The target is an MmcQ/YjbR family DNA-binding protein from an unclassified Phenylobacterium.

Target sequence: MTEAEFRALCLSFPDAVEGFNMGSTYFKANGKDLARLLGGGRAYFTGVPVEEVEMLVEAEPGTYWADNHYKNARCVVAQLEPLSAEVARGFLERRFRQVAKKAVLKAWEG

Starting nanobody, numbered sequentially along the chain: QVQLVESGGGLVQAGGSLRLSCAASGYTFSSSEYGWYRQAPGKERELVAGIGSDESFTYYADSVKGRFTISRDNAKNTVYLQMNSLKPEDTAVYYCAAYGGPDGTADYWGQGTQVTVSS

Predicted structure:
Amino acid sequence: MTEAEFRALCLSFPDAVEGFNMGSTYFKANGKDLARLLGGGRAYFTGVPVEEVEMLVEAEPGTYWADNHYKNARCVVAQLEPLSAEVARGFLERRFRQVAKKAVLKAWEG
Amino acid sequence: QVQLVESGGGLVQAGGSLRLSCAASGYTFSSSEYGWYRQAPGKERELVAGIGSDESFTYYADSVKGRFTISRDNAKNTVYLQMNSLKPEDTAVYYCAAYGGPDGTADYWGQGTQVTVSS
Repeated sequence: MTEAEFRALCLSFPDAVEGFNMGSTYFKANGKDLARLLGGGRAYFTGVPVEEVEMLVEAEPGTYWADNHYKNARCVVAQLEPLSAEVARGFLERRFRQVAKKAVLKAWEG
Repeated sequence: QVQLVESGGGLVQAGGSLRLSCAASGYTFSSSEYGWYRQAPGKERELVAGIGSDESFTYYADSVKGRFTISRDNAKNTVYLQMNSLKPEDTAVYYCAAYGGPDGTADYWGQGTQVTVSS
């Protein structure tokens, strides 16, 4: 997916806001990072179980890596180009459930 | 009305360690994002490490990755920079900064703390 598609997907979440700091574009819900655009077609995903980070990097090292610039055991950096919207949405929905207030999450789920 | 006060700087031998602290007041600490910057004599101020509103995002410059660790303690309203394996080129004034808005500029700065690494 493109950076523009990724941006639109991030902003589709309730109360999502965009901003910029520390060399990257952030997308936040409830004041916490959902994801970031790092430039060069790269995305930063957080709230990822450590075991899943290790599996993704091992299984698809051309798509996923743990970058020392963004050292966090529960994060993975990904190339957007080979990444489907469905996979990106999966990362974002999991993170949104971790950060959203209960009332917002309940309304979002229906 | 954010106030940032750095401490923990000093003189240390190469290969040594220091821990910098940044005490924040007058602002909602848990919703703020922080960076550690440094400025060596005759050089531009550079972002060394950054931390998001929780520990969900951290950033390190190439020159310090693997050696420095940024962290935060929301109960103490404090941001830390653990600096290990220090090198003479790490010698600088280190500044804590807080980001108040979406435009990418740090809005609040501390006074700085000197770190000197001797060979």

Every structure and binding outcome here is a prediction from modelled complexes, not a measurement.

## Step 1: Gly52Ala and Glu55Gly

Q: In the binder's CDR2, Gly52 grazes target Met22 and Glu55 grazes target Asn72. What do Gly52Ala and Glu55Gly do to binding?

A: Nothing notable; predicted binding holds steady, and the starting design remains the baseline. Ala52 brushes target Met22, Asp33 and Arg36, while Gly55 makes no lasting contact. A methyl group seems to fit at 52, and the glutamate appears dispensable.

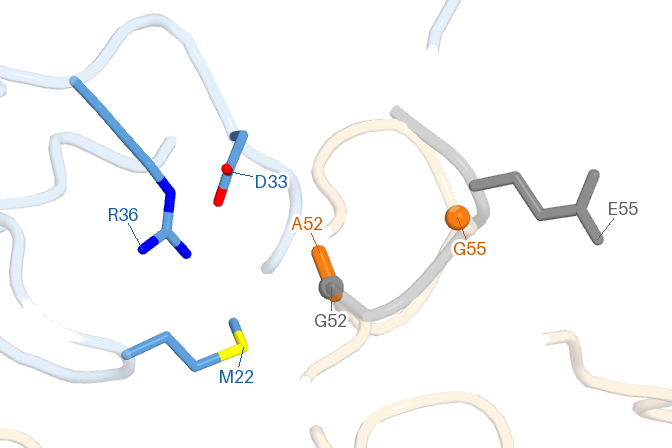
Gly52Ala and Glu55Gly with target Met22, Asp33 and Arg36, showing old side chains in gray, new ones in orange and target residues in blue. Each close-up shows one of several predicted models, with close polar atoms joined by dashes; a bond that most other predictions lack is treated as absent in the text.

## Step 2: Tyr59Trp and Gly104Phe

Q: Binder Tyr59 rests against target His69 and Tyr70, and Gly104 in CDR3 makes a backbone hydrogen bond with target Phe20. What's the binding outcome of Tyr59Trp with Gly104Phe?

A: A large predicted reduction, with no reliable docked structure. Both changes add bulk at existing contacts, so either could be crowding the interface.

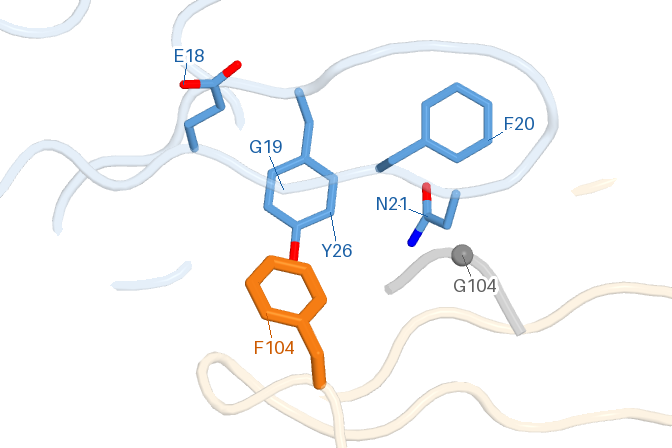
Gly104Phe, overlaid on the baseline pose, near target Phe20, Asn21 and Tyr26.

## Step 3: Phe57Gly and Gly104Pro

Q: Binder Phe57 lies against target Met22, Arg36, Tyr44 and Tyr70, while Gly104 pairs with the backbone of target Phe20. Would the Phe57Gly, Gly104Pro variant bind weaker than the baseline, or stronger?

A: Much weaker, by prediction, and the model cannot settle on a complex. Glycine removes a well-surrounded ring, and proline restricts the backbone and has no amide hydrogen to donate. Either could explain the loss.

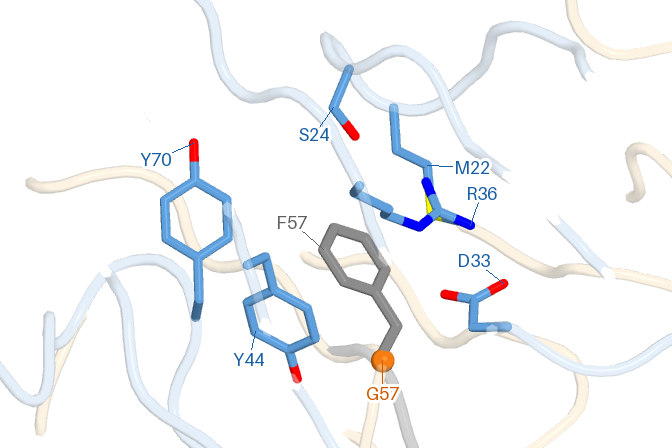
Phe57Gly, overlaid on the baseline pose, with target Met22, Arg36, Tyr44 and Tyr70.

## Step 4: Asp54Glu and Ser56Asn

Q: Binder Asp54 forms a salt bridge with Arg95 on a target helix. Binder Ser56 hydrogen-bonds to that arginine and, through backbone links, to target Tyr44, Thr46 and Asn72. Briefly: Asp54Glu plus Ser56Asn, and binding?

A: The pair is predicted to impair it, and the placement becomes uncertain. Both residues stay polar but grow longer, which may spoil a hydrogen-bond network suited to short side chains.

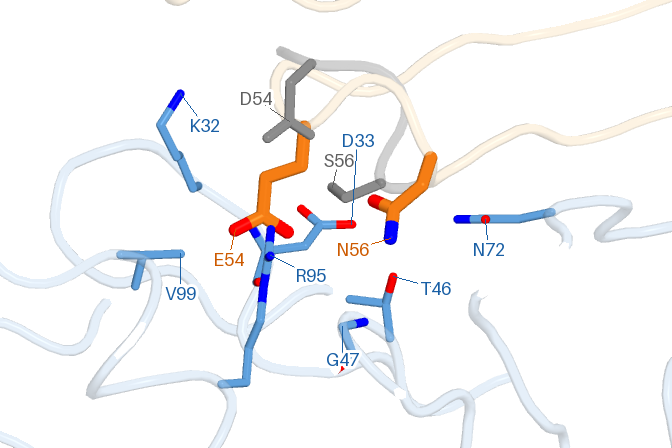
Ser56Asn and Asp54Glu, overlaid on the baseline pose, near target Lys32, Thr46, Asn72 and Arg95.

## Step 5: Glu33Asp and Thr58Ile

Q: Binder Glu33, in CDR1, forms salt bridges with target Lys28 and Arg36, hydrogen-bonds to Asn21 and touches Met22. Binder Thr58 hydrogen-bonds to the backbone of target Lys71. What do Glu33Asp and Thr58Ile do to binding?

A: They strengthen predicted binding, and this variant becomes the baseline. Binder Asp33 keeps the glutamate's partners, and like it sits near the target's own negatively charged Asp33. Ile58 bonds to target Lys71 backbone to backbone. The shorter acid may fit this charged patch more neatly, though isoleucine could also contribute.

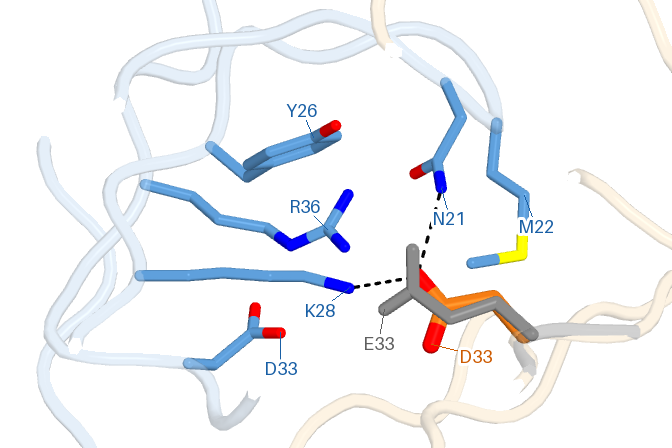
Glu33Asp among target Asn21, Met22, Lys28, Asp33 and Arg36.

## Step 6: Asp33Glu and Asp103Tyr

Q: Binder Asp33 bridges target Lys28 and Arg36, while Asp103 in CDR3 only skims target Phe20. What's the binding outcome of Asp33Glu with Asp103Tyr?

A: A reduction in predicted binding. Glu33 keeps target Lys28 but loses the bridge to Arg36, and Tyr103 merely brushes target Glu18 and Gly19. Backbone bonds from binder Ser56 to target Thr46 and binder Gly104 to target Phe20 also vanish. Either larger residue may be nudging the binder out of position.

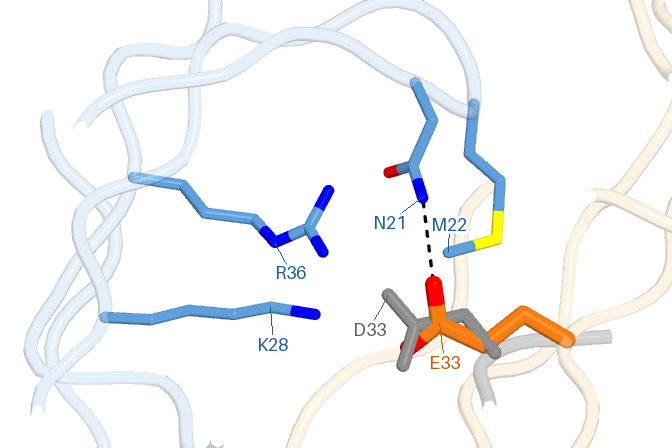
Asp33Glu with target Asn21, Met22, Lys28 and Arg36.

## Step 7: Gly50Leu and Gly104Pro

Q: Binder Gly50, in CDR2, lightly touches target Met22, and Gly104 bonds to the backbone of target Phe20. Would the Gly50Leu, Gly104Pro variant bind weaker or stronger?

A: Far weaker, the model suggests, with no trustworthy pose. Proline at 104 again accompanies a steep drop, but leucine may also lack room beside target Met22.

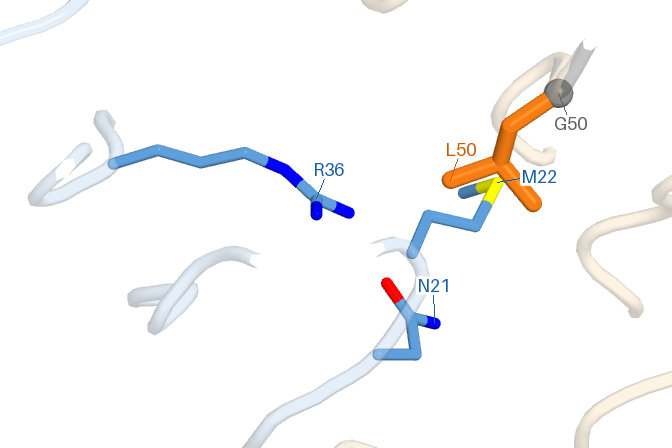
Gly50Leu, overlaid on the baseline pose, near target Asn21, Met22 and Arg36.

## Step 8: Asp33Thr and Glu55Arg

Q: Binder Asp33 pairs with target Lys28 and Arg36, and Glu55 just reaches target Asn72. Briefly: Asp33Thr plus Glu55Arg, and binding?

A: They severely impair predicted binding, leaving no convincing complex. Threonine cannot form salt bridges, and arginine adds positive charge near a target surface that already has plenty. Both could matter.

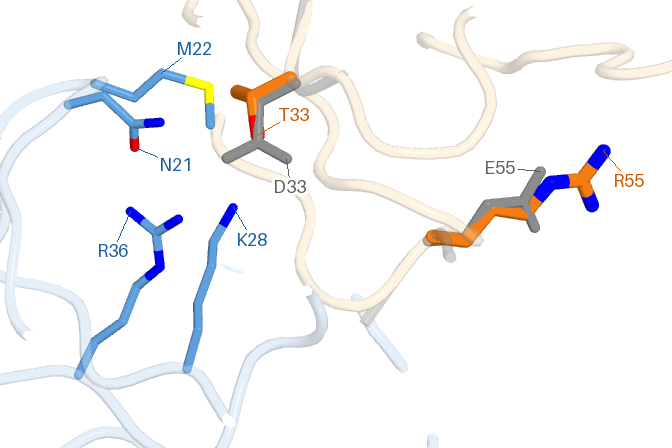
Asp33Thr and Glu55Arg, overlaid on the baseline pose, with target Asn21, Met22, Lys28 and Arg36.

## Step 9: Asp33Tyr and Ser56Arg

Q: Binder Asp33 sits against target Asn21, Met22, Lys28 and Arg36, while Ser56 makes backbone links to target Tyr44, Thr46 and Asn72. What do Asp33Tyr and Ser56Arg do to binding?

A: They weaken it sharply in the model, which finds no dependable arrangement. Tyrosine swaps a compact charge for a large neutral ring, and arginine probably strains the serine's snug site near target Arg95.

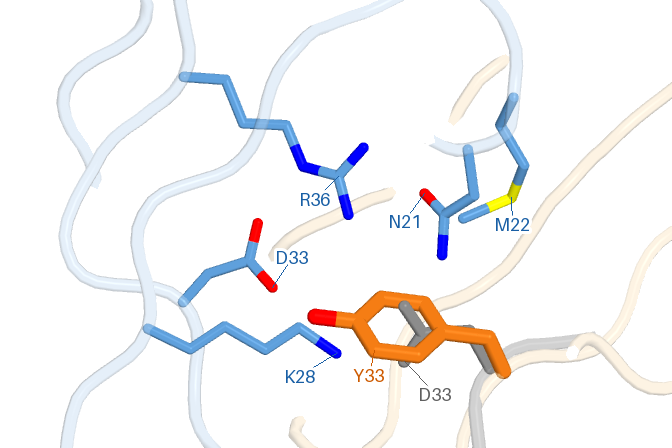
Asp33Tyr, overlaid on the baseline pose, among target Asn21, Met22, Lys28, Asp33 and Arg36.

## Step 10: Phe57Leu and Asp103Thr

Q: Binder Phe57 nestles among target Met22, Arg36, Tyr44 and Tyr70, and Asp103 grazes target Phe20. What's the binding outcome of Phe57Leu with Asp103Thr?

A: A predicted reduction. Leu57 keeps target Met22 and Arg36 but loses the tyrosines, and Thr103 has no stable partner. The binder shifts, and its Pro102 loses a backbone bond to target Phe20. Leucine seems too small to span the ring's site, although threonine may share responsibility.

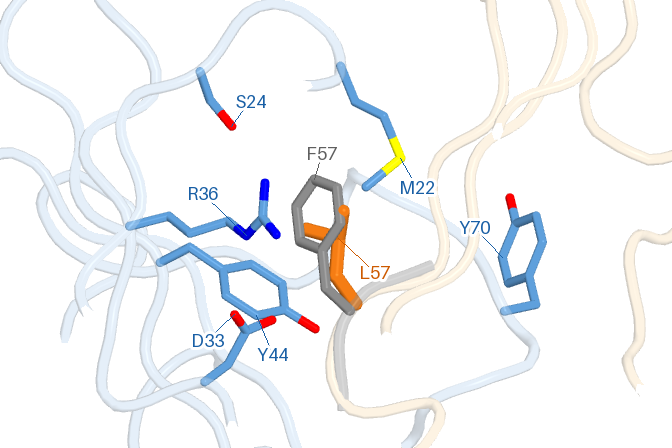
Phe57Leu with target Met22, Arg36, Tyr44 and Tyr70.

## Step 11: Gly50Asn and Asp103Ala

Q: Binder Gly50 and Asp103 have only glancing contacts, with target Met22 and Phe20 respectively. Would the Gly50Asn, Asp103Ala variant bind weaker or stronger?

A: Much weaker is the prediction, without a credible pose. The old contacts hardly explain this. Since both leucine and asparagine at 50 accompany large losses, that position may have no room for a sizeable side chain, but neither was tested alone.

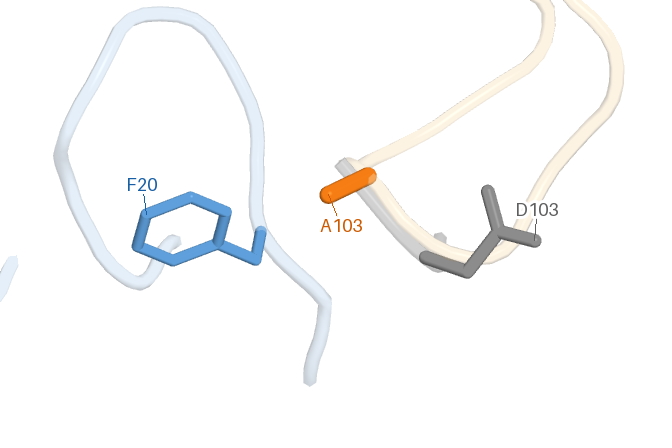
Asp103Ala, overlaid on the baseline pose, beside target Phe20.

## Step 12: Glu55Gly and Ala106Pro

Q: Binder Glu55 skims target Asn72, and Ala106 in CDR3 has no regular contact with the target. Briefly: Glu55Gly plus Ala106Pro, and binding?

A: They improve predicted binding, and both enter the baseline. Neither new residue holds on to the target, so contacts don't explain the gain. Glycine might ease the CDR2 turn, or proline might steady CDR3. Glu55Gly was also in neutral step 1, but its different partner and background prevent crediting proline alone.

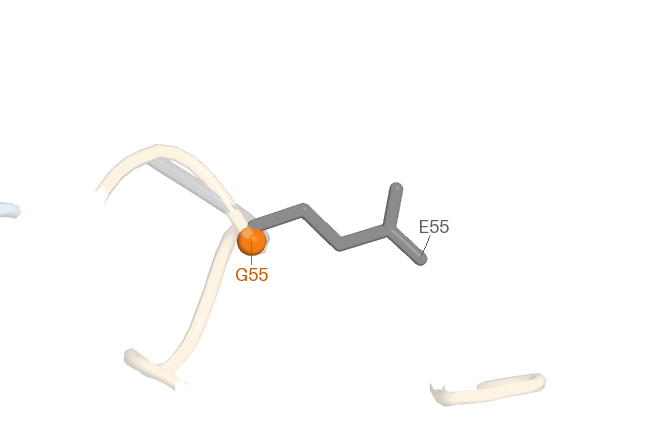
Glu55Gly, with no target residue close enough to be drawn.

## Step 13: Ile51Phe and Gly104Met

Q: Binder Ile51, in CDR2, brushes target Met22, while Gly104 bonds to the backbone of target Phe20. What do Ile51Phe and Gly104Met do to binding?

A: They weaken predicted binding. Phe51 still only brushes target Met22, and Met104 leans on target Phe20 without the backbone bond. Binder Gly101 gains a backbone bond to target Tyr26, but binder Ser56 loses its bonds to target Thr46 and Arg95. The new contacts apparently fail to repay those losses.

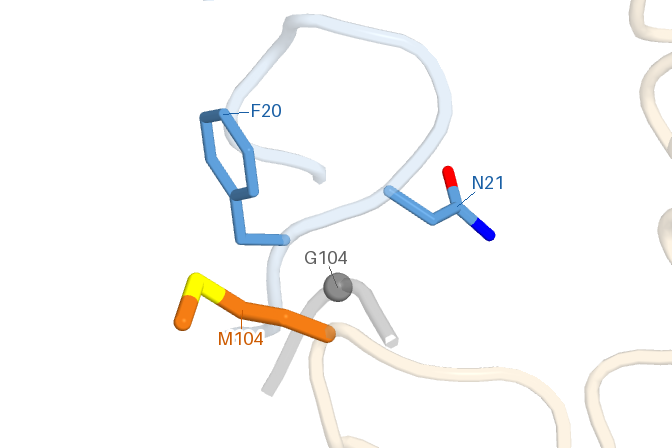
Gly104Met beside target Phe20 and Asn21.

## Step 14: Asp54Ile and Tyr59Phe

Q: Binder Asp54 lies against target Lys32 and forms a salt bridge with Arg95. Binder Tyr59 now only grazes target Met22 and Tyr70. What's the binding outcome of Asp54Ile with Tyr59Phe?

A: A reduction, according to the model. Phe59 settles against target Met22, but Ile54 loses the salt bridge and scarcely reaches Lys32. Binder Ser56 trades its hydrogen bond with target Arg95 for one with target Asp33. Leaving that arginine without these partners is the likely cost.

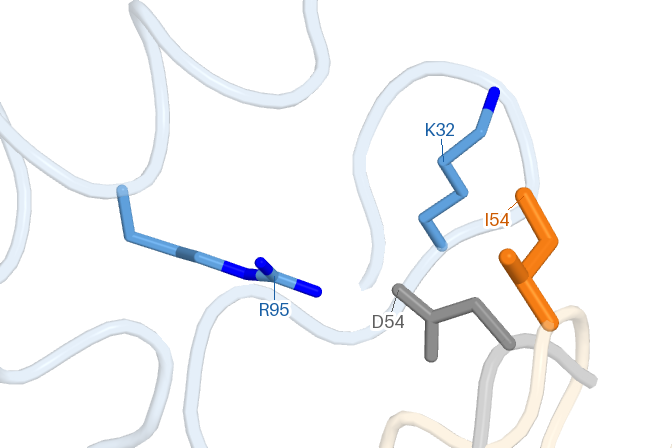
Asp54Ile with target Lys32 and Arg95.

## Step 15: Asp33Asn and Phe57Leu

Q: Binder Asp33 bridges target Lys28 and Arg36, and Phe57 presses on target Met22, Arg36 and Tyr44. Would the Asp33Asn, Phe57Leu variant bind weaker or stronger?

A: Far weaker in the prediction, with no reliable complex. Asparagine has roughly aspartate's shape without its charge. Phe57Leu cost less in step 10, which hints that the charge matters, though the other residues differed there.

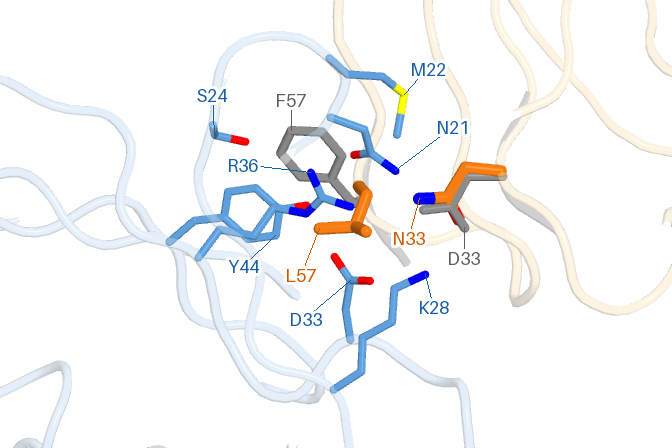
Phe57Leu and Asp33Asn, overlaid on the baseline pose, with target Met22, Lys28, Arg36 and Tyr44.

## Step 16: Tyr34Phe and Gly52Arg

Q: Binder Tyr34, in CDR1, and Gly52 both make light contact with target Met22. Briefly: Tyr34Phe plus Gly52Arg, and binding?

A: They are predicted to impair it heavily, and no clear pose emerges. Arginine brings bulk and positive charge close to target Arg36, making it the likelier cause, though the lost tyrosine hydroxyl cannot be ruled out.

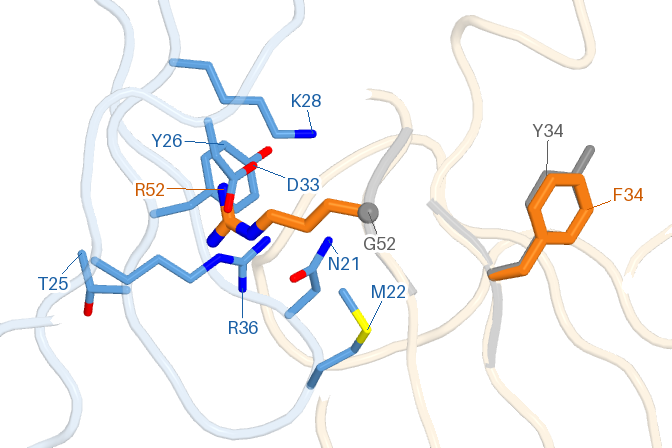
Gly52Arg and Tyr34Phe, overlaid on the baseline pose, near target Met22, Lys28, Asp33 and Arg36.

## Step 17: Gly52Ser and Thr105Arg

Q: Binder Gly52 grazes target Met22, and Thr105 in CDR3 has no lasting target contact. What do Gly52Ser and Thr105Arg do to binding?

A: They strengthen predicted binding, giving a new baseline. Ser52 brushes target Met22 and Asp33, Arg105 finds no steady partner, and binder Phe57 gains contact with target Leu38. A small polar residue may help seat CDR2, but the arginine's share is unknown.

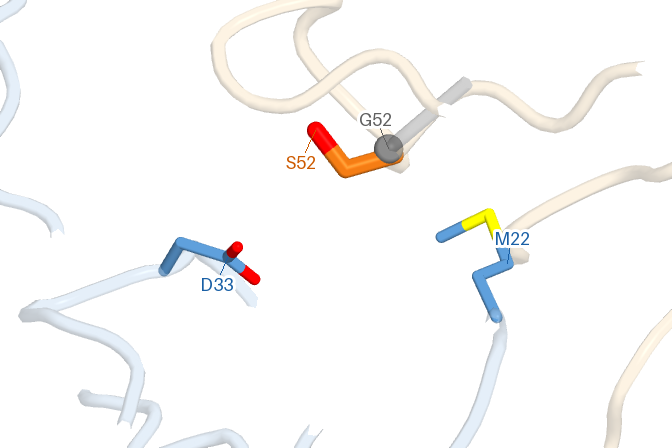
Gly52Ser beside target Met22 and Asp33.

## Step 18: Asp33Glu and Asp103Thr

Q: Binder Asp33 engages target Asn21, Met22, Lys28 and Arg36, and Asp103 skims target Phe20. What's the binding outcome of Asp33Glu with Asp103Thr?

A: A predicted reduction. Both new residues keep the same partners, so the contacts offer no explanation. The result fits the preference for aspartate at 33 suggested by steps 5 and 6, but every replacement of Asp103 has also accompanied a loss.

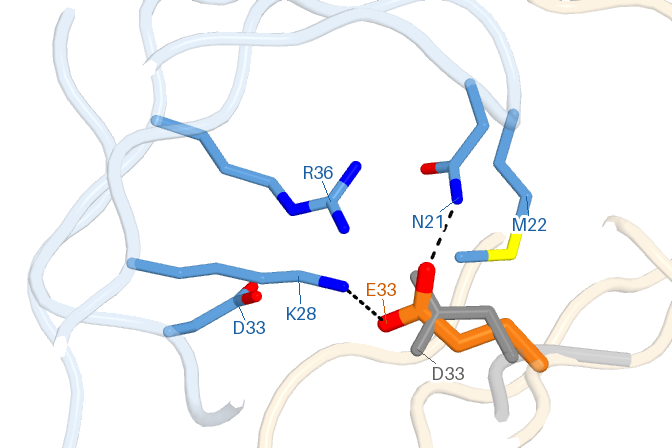
Asp33Glu among target Asn21, Met22, Lys28, Asp33 and Arg36.

## Step 19: Ser52His and Ile58Tyr

Q: Binder Ser52 lightly touches target Met22 and Asp33, while Ile58 now rests on target Tyr70 and makes a backbone hydrogen bond to it. Would the Ser52His, Ile58Tyr variant bind weaker or stronger?

A: Much weaker, the model expects, and the docking is unreliable. Histidine probably overfills a site that accepts glycine, alanine and serine, and tyrosine may disturb the fit against the target loop.

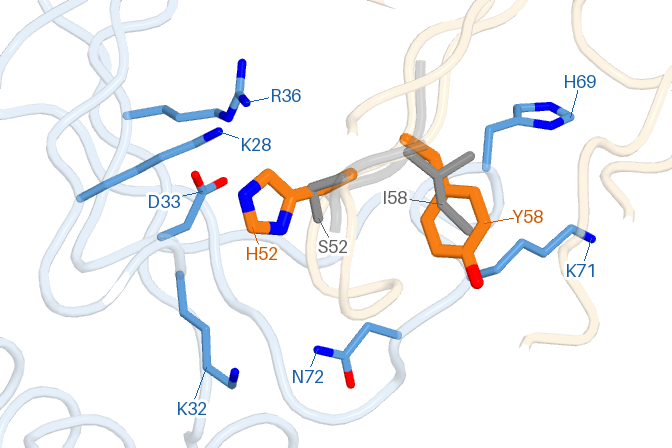
Ser52His and Ile58Tyr with target Lys28, Asp33, Arg36, His69 and Lys71.

## The design and its target

The best design is the baseline from step 17, carrying Glu33Asp, Gly52Ser, Glu55Gly, Thr58Ile, Thr105Arg and Ala106Pro. It is predicted to bind far better than the start, with a confidently modelled interface.

Final sequence: QVQLVESGGGLVQAGGSLRLSCAASGYTFSSSDYGWYRQAPGKERELVAGISSDGSFIYYADSVKGRFTISRDNAKNTVYLQMNSLKPEDTAVYYCAAYGGPDGRPDYWGQGTQVTVSS

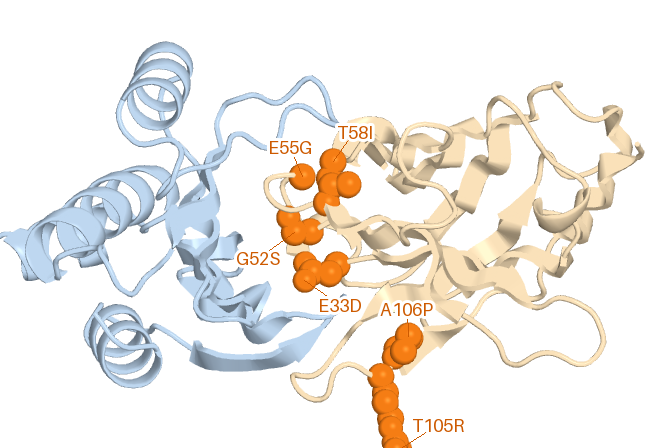
The whole final complex, with the target in pale blue, the binder in pale orange and side chains that differ from the start as orange spheres.

Because the changes came in pairs, individual preferences remain inferences. The predictions favor short acids facing the target's positive charges: binder Asp33 for target Lys28 and Arg36, and binder Asp54, supported by Ser56, for target Arg95. They favor an aromatic ring at binder 57, spanning target Met22, Arg36, Leu38 and Tyr44. Binder Leu47, Tyr59 and Tyr99 also surround target Met22, while Ile58 and the framework's Tyr60, Lys65 and Gly66 meet the target's His69–Tyr70 loop.

In the binder's CDR3, the predictions favor keeping Pro102 and Gly104 for backbone pairing with target Phe20, along with Asp103 between them. Gly55, Arg105 and Pro106 accompany gains without steady target contacts. The models disfavor removing the negative charge at binder 33 or 54, lengthening those acids, shrinking Phe57, or adding bulk at 50, 56 and 104. At 52, they favor a small residue such as serine over arginine or histidine.